Shaping a minibinder against Csx16

The surface this binder covers on Csx16, a CRISPR-associated protein from Gammaproteobacteria, is made mostly of loops, with parts of helices and strands alongside. It mixes nonpolar side chains with charged ones and exposed backbone. The binder is a helical protein of 77 residues that meets this surface mainly through its first helix.

Target sequence: MTVWIVSRHPGALEWLRRQGITGREVAHLDLGQVAAGDKVVGTLPISMVAELCALGACYYHLELNLLREQRGRELSADELDAAGARLVPYEARRVEDA

Starting binder: HLSMNRQEFLYLYMGVFEAAMYLLSRESIRRIIEEWVDDEDLINRILDVLDNEDWLESELYAAVYEVYKEMRARAQQ

Predicted complex (target, then binder):
Amino acid sequence: MTVWIVSRHPGALEWLRRQGITGREVAHLDLGQVAAGDKVVGTLPISMVAELCALGACYYHLELNLLREQRGRELSADELDAAGARLVPYEARRVEDA
Amino acid sequence: HLSMNRQEFLYLYMGVFEAAMYLLSRESIRRIIEEWVDDEDLINRILDVLDNEDWLESELYAAVYEVYKEMRARAQQ
């Protein structure tokens, strides 16, 4: 079992480390290396979340409540925490067209 | 990159998506795209989607996918 920590954002990586989240930190996720039972932590598009869930992985979304006035700044771990950063487990499934 | 395979397309897409969700500047997102794309017009096709505050995930996916297809076509010449 592998924990994939997927982010290019240094503040997010530091925030996650502060939460005690350890694993393989990668800038991008190779879905071909994801095995059933793996955990994926990040901010991924819904289509990719659906794919990793179909592979049997568990997804933890780094949820943020950023304000538009914060646009253009790379936020520190402290700033992310102040913005209400939290990990929320989600499942996603692509629904077949009727 | 001289060419882009399907996996690299997905890497680009998820990287741009994350940066957009973190509200990073247009210039920061441009630098992410430049890791994979060296043509100014192709770079701008992706950035132009994000300039609209009402952009949809599908619109970003489509723009990145079109850039990927164009890069593959150019690499075949």

Structures and outcomes here are computed rather than measured, each effect reflecting how a prediction model rates the interface. Each step edits the current lead, initially the starting binder, and is compared with it.

Step 1 is Y22→W + L23→Y + I32→V + E57→R. Binder Y22 sits in a pocket lined by target H9, A12, T43, L64 and L80, and binder L23 meets target L66, R71 and G72. Binder I32 touches target R8, and binder E57 touches target P45 and I46. Predicted binding is sharply reduced. The model cannot place the variant reliably, and no single edit can be blamed.

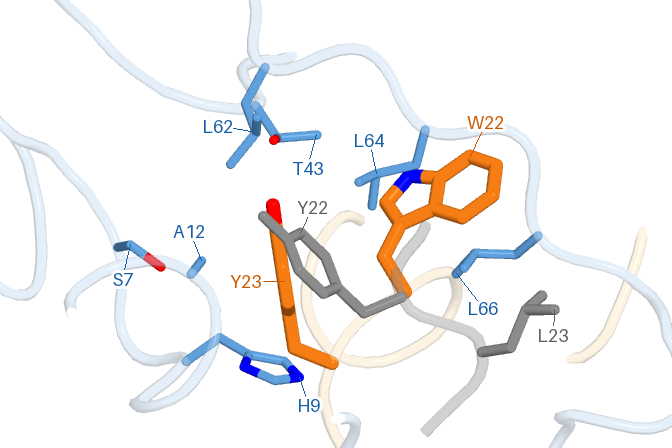
Y22→W + L23→Y laid onto the lead's pose near target H9, T43 and L66, with old side chains gray, new ones orange and target residues blue. Here and below, any dashes link polar atoms that lie close in one sampled model; the text counts only contacts that most of the models share.

Step 2, E57→D, shortens a helix 4 glutamate that rests against target P45 and I46 and hydrogen bonds to the latter's backbone. The edit is predicted to be tolerated, and the lead stays. Aspartate only grazes those residues, suggesting that the hydrogen bond is dispensable.

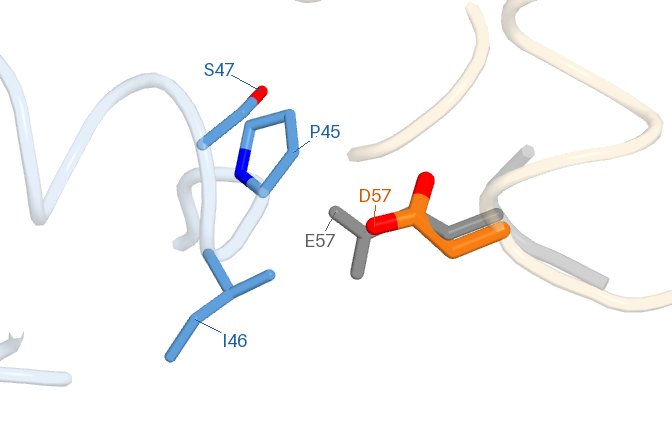
E57→D beside target P45, I46 and S47.

Step 3, E35→D, shortens the helix 2 glutamate that forms a salt bridge with target R8. Predicted affinity is far lower. No dependable complex emerges; the charge is the same, so the problem may be reach.

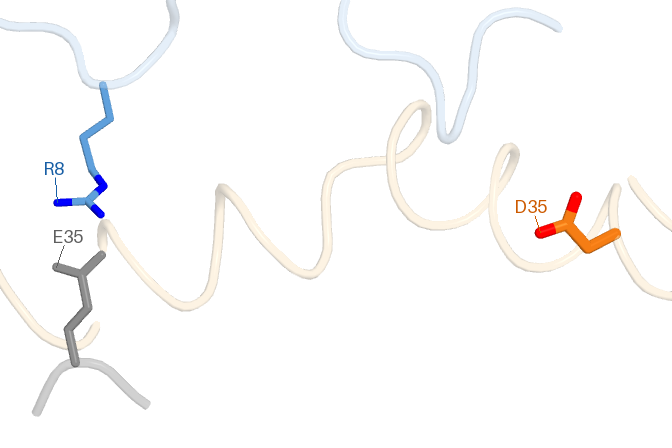
E35→D laid onto the lead's pose beside target R8.

Step 4 combines Y13→W + E18→Q + Y22→H + W36→Q. Alongside the pocket residue, this changes binder Y13, which touches target P45; binder E18, which hydrogen bonds to target S7 and the R8 backbone; and binder W36, which brushes target H28. The variant underperforms badly in silico. Its placement is uncertain, and the edits' effects cannot be separated.

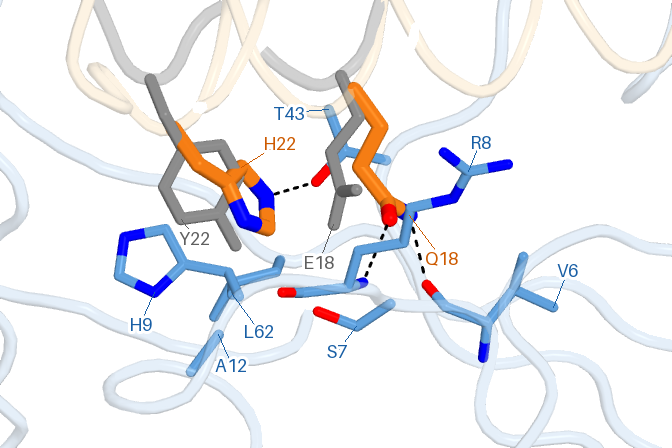
Y22→H + E18→Q near target S7, R8, H9 and T43.

Step 5 is M14→Y + L24→V + S25→D + S28→V. Binder M14 lies against target H28, L29 and M48. Binder L24 and S25 touch target E74 and G72 respectively, while binder S28 has no consistent partner. By the model, this design is much less likely to bind, and there is no reliable arrangement to show why.

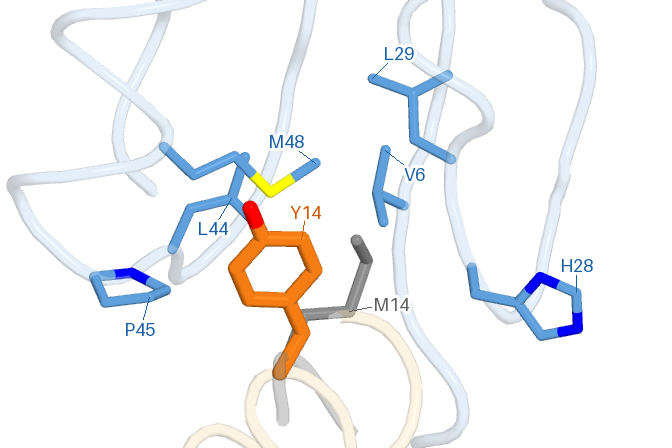
M14→Y near target H28, L29 and M48.

Step 6, E18→W + Y22→F + E35→Y + E57→W, removes the pocket tyrosine's hydroxyl and puts aromatics in place of the glutamates that bond to target S7, R8 and I46. The combination is predicted to be severely damaging. The model finds no convincing fit, perhaps because so many polar contacts are replaced at once.

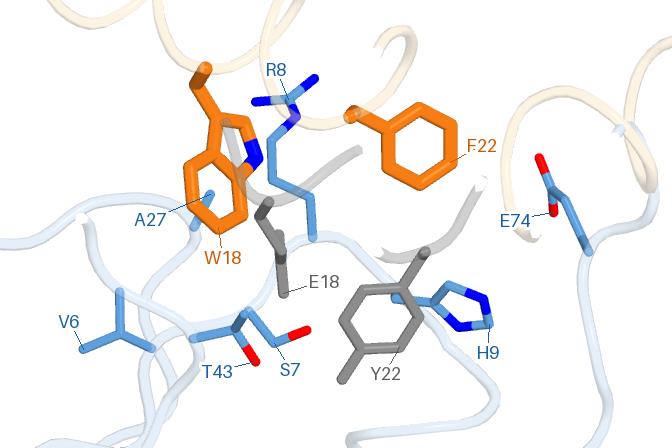
Y22→F + E18→W laid onto the lead's pose near target S7, R8, H9 and T43.

Step 7, Y22→N, trades only the pocket tyrosine for a small amide. Predicted binding is reduced. Asparagine keeps contact with target H9 alone, and is probably too short and polar for the pocket's leucines.

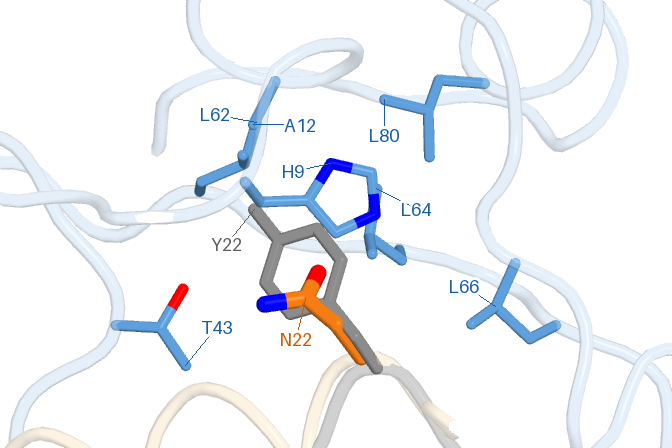
Y22→N among target H9, A12, L64 and L80.

Step 8, Y22→E, puts a negative charge in the same pocket. Predicted affinity is much lower. The glutamate touches target H9 and T43 and hydrogen bonds to target S7, while binder E18 loses its own bond to that serine and binder Q7 loses one to target D30. New backbone bonds elsewhere apparently cannot offset this disruption and the cost of a charge in nonpolar surroundings.

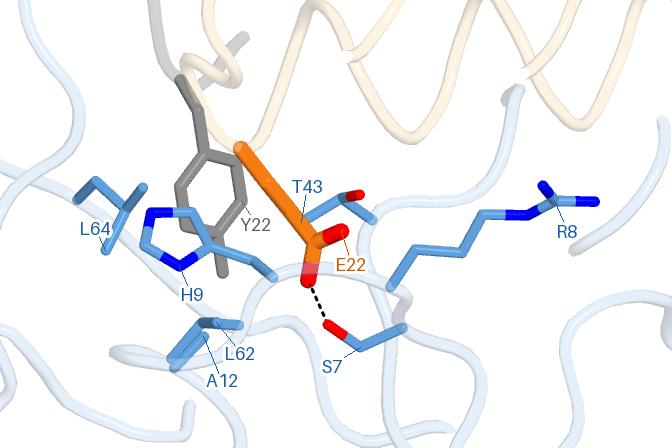
Y22→E near target S7, H9 and T43.

Step 9 makes M14→Y alone, replacing the methionine beside target H28, L29 and M48. It underperforms by a wide margin in silico. Tyrosine contacts target P45 and M48 instead, suggesting that a rigid ring cannot settle where the flexible chain does.

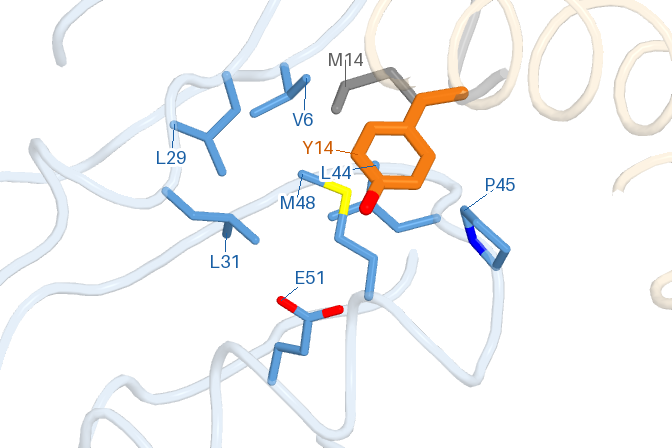
M14→Y near target L29, P45 and M48.

Step 10, I32→A, trims the helix 2 side chain that leans on target R8. Predicted binding falls steeply. The complex is poorly defined; isoleucine may support either the arginine or the binder's own fold.

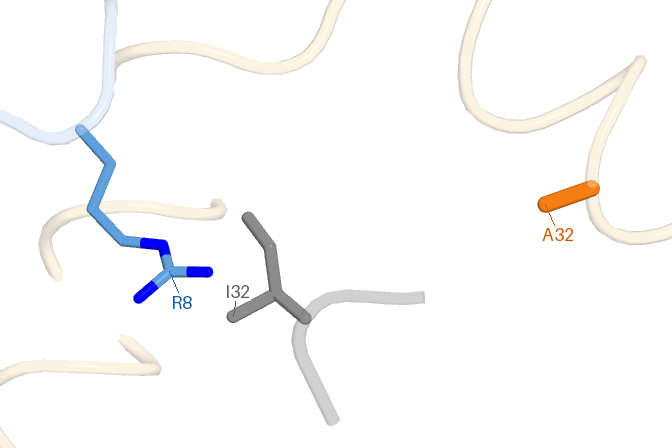
I32→A laid onto the lead's pose beside target R8.

Step 11, E57→L, makes the residue next to target P45 and I46 nonpolar. The model finds binding far less likely and gives no trustworthy placement. Since aspartate is tolerated, charge or polarity may matter more here than close contact.

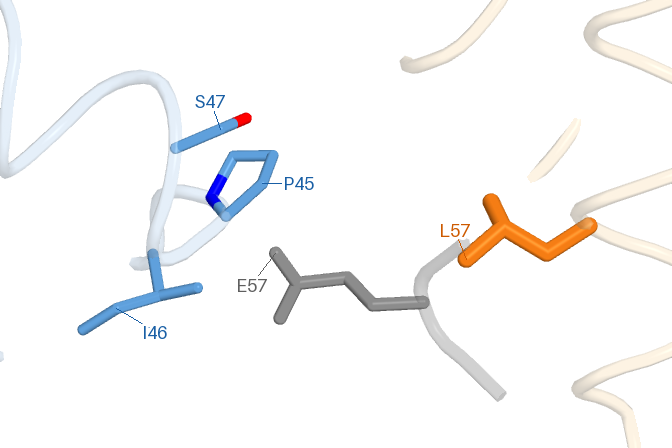
E57→L laid onto the lead's pose beside target P45, I46 and S47.

Step 12, F17→M, replaces a helix 1 ring lying across target T43, L44 and P45. The edit is predicted to be highly damaging. No clear binding arrangement remains, possibly because this patch needs a broad, rigid partner.

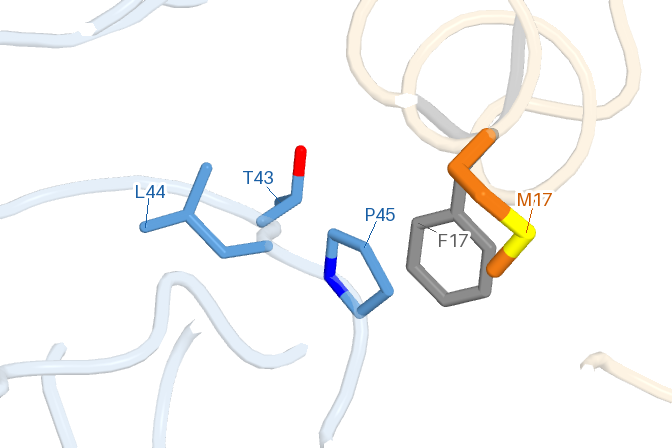
F17→M against target T43, L44 and P45.

Step 13, Y22→L, puts a branched hydrocarbon in place of the pocket tyrosine. Predicted affinity is higher, and this becomes the current lead. Leucine touches target H9 and L64, and the backbone of binder L24 gains a hydrogen bond to target R71. Although leucine reaches less of the pocket, a wholly nonpolar side chain seems to suit it better.

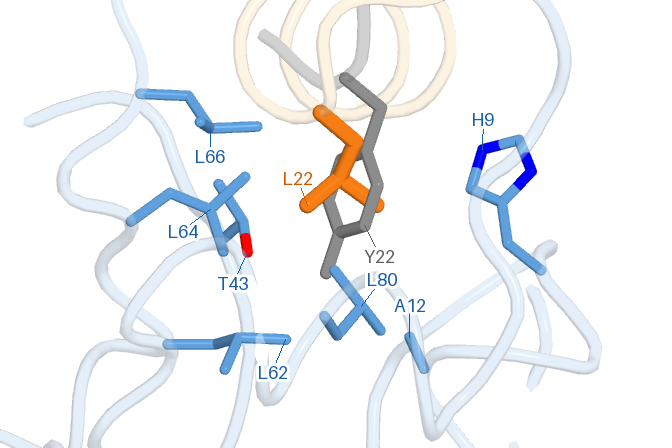
Y22→L among target H9, A12, L64 and L80.

Step 14 is L24→V + E35→Q + E53→R + E57→D. In the new lead, binder L24 contacts target H9, R71 and E74, and the backbone of binder E53 bonds to target R68. Binder E35 and E57 keep their original partners. Predicted binding is greatly reduced. The valine and aspartate make only glancing contact, the glutamine hydrogen bonds to target R8, and the arginine forms a salt bridge with target E69. That new pairing may not make up for a looser loop and the lost bridge to target R8.

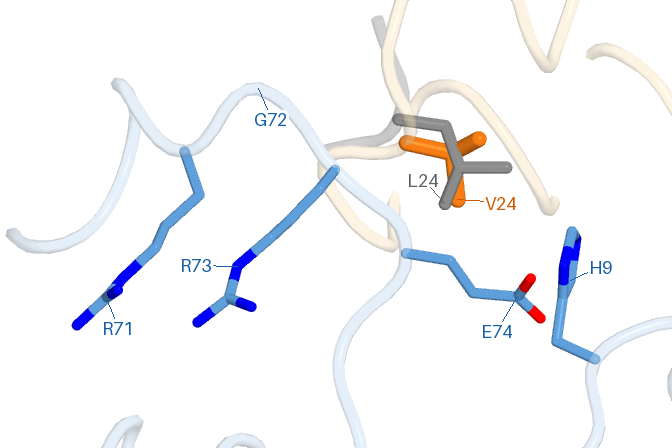
L24→V near target H9, R71, R73 and E74.

Step 15 is M14→Q + G15→A + L22→F + Y61→E. Binder M14 now touches target L29, L44 and M48, and binder G15 skims target R8. Binder L22 occupies the pocket, and binder Y61 has no lasting contact. The variant outperforms the current lead in silico, and all four edits carry forward.

The glutamine keeps methionine's contacts, adds target H28 and hydrogen bonds to the backbone of target L29. The alanine rests on target R8, the phenylalanine extends to target A12 and L80, and the glutamate just reaches target S47. Binder W36 settles against target H28, while binder L24 loses its backbone bond. A fuller pocket and the new hydrogen bond are plausible contributors, though neither is isolated.

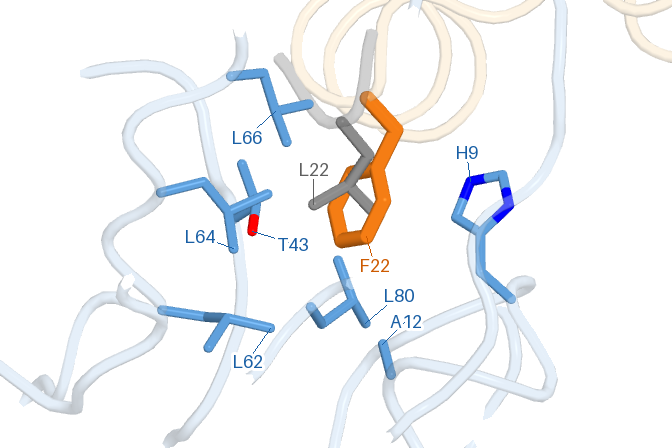
L22→F among target H9, A12, L64 and L80.

Step 16, F22→T, replaces the ring touching target H9, A12, L64 and L80. Predicted affinity is lower. Threonine retains only target H9, as asparagine does, again suggesting that a small polar residue underfills the pocket.

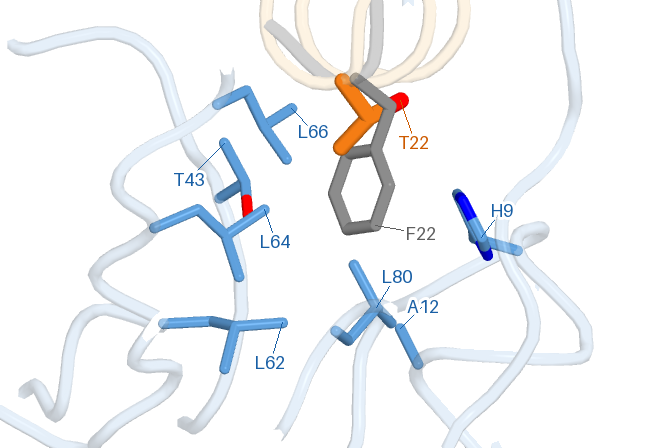
F22→T among target H9, A12, L64 and L80.

Step 17 is Q14→R + E18→P + I32→R + E53→D. Binder Q14 bonds to target L29, and binder E18 to target S7, R8 and H9. Binder I32 and E53 now only brush target R8 and R68 respectively. The set is predicted to be very damaging, and the model cannot settle on a complex. Proline removes a hydrogen-bonding side chain and may distort helix 1, but the other edits could also contribute.

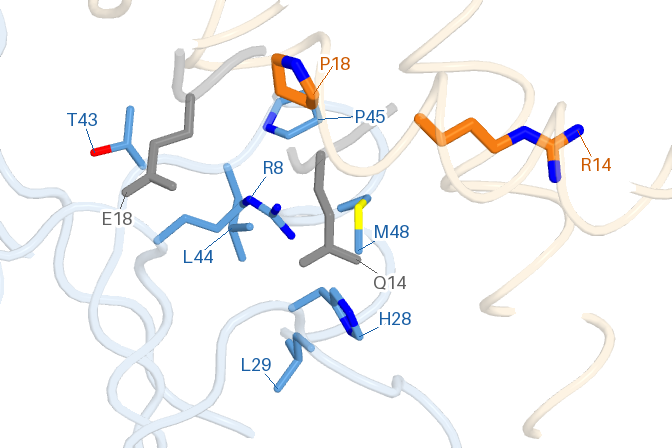
Q14→R + E18→P laid onto the lead's pose near target R8, H28, L29 and M48.

Step 18, L23→G, removes a loop side chain that touches target L66 and R71, at a position whose backbone bonds to that of target G72. Predicted binding is improved, and the edit is kept. The backbone bond survives, and binder F22 now also reaches target L62. Glycine's flexibility may let the neighboring ring sit deeper.

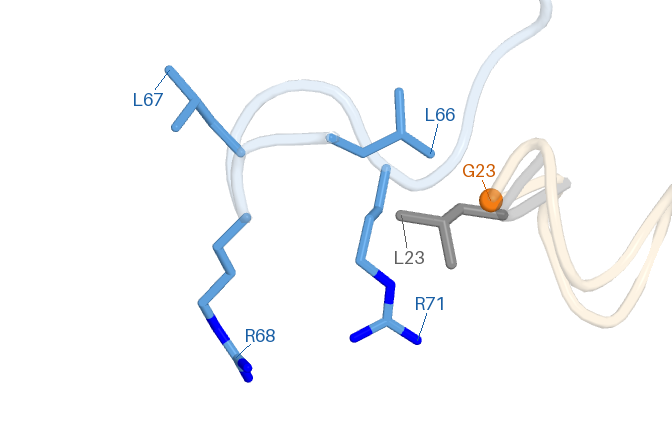
L23→G near target L66, R68 and R71.

The best design overall comes from step 18 and carries M14→Q + G15→A + Y22→F + L23→G + Y61→E. By the model, it is far more likely to bind than the start.

Final binder: HLSMNRQEFLYLYQAVFEAAMFGLSRESIRRIIEEWVDDEDLINRILDVLDNEDWLESELEAAVYEVYKEMRARAQQ

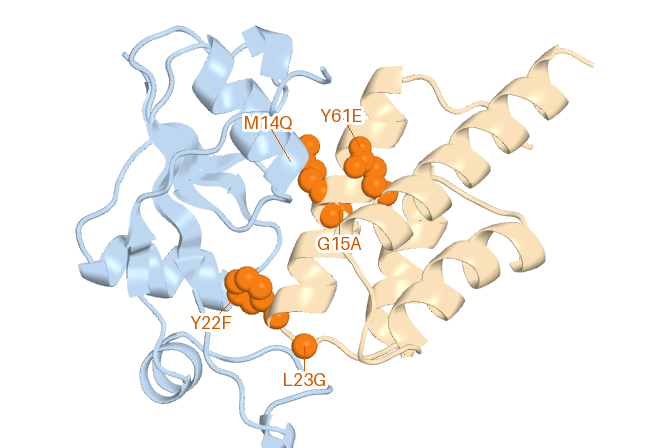
The final complex, with the target pale blue, the binder pale orange and side chains that differ from the start as orange spheres.

Against this surface, the predictions favor a binder anchored by helix 1. Position 22 does best with a sizeable nonpolar side chain, leucine or phenylalanine, in the pocket around target H9 and L64. Position 17 prefers its ring over target T43 to P45, and position 14 suits a flexible, uncharged chain such as methionine or glutamine. Binder E18 supplies hydrogen bonds around target S7 and R8 in every lead, though it is never edited alone.

Beyond that helix, the predictions favor binder I32 and E35 beside target R8, an acidic residue at position 57, and a glycine at 23 that keeps the backbone bond to target G72. They argue against small polar or acidic residues at 22, tyrosine at 14, methionine at 17, leucine at 57, and cutting back to alanine at 32 or aspartate at 35.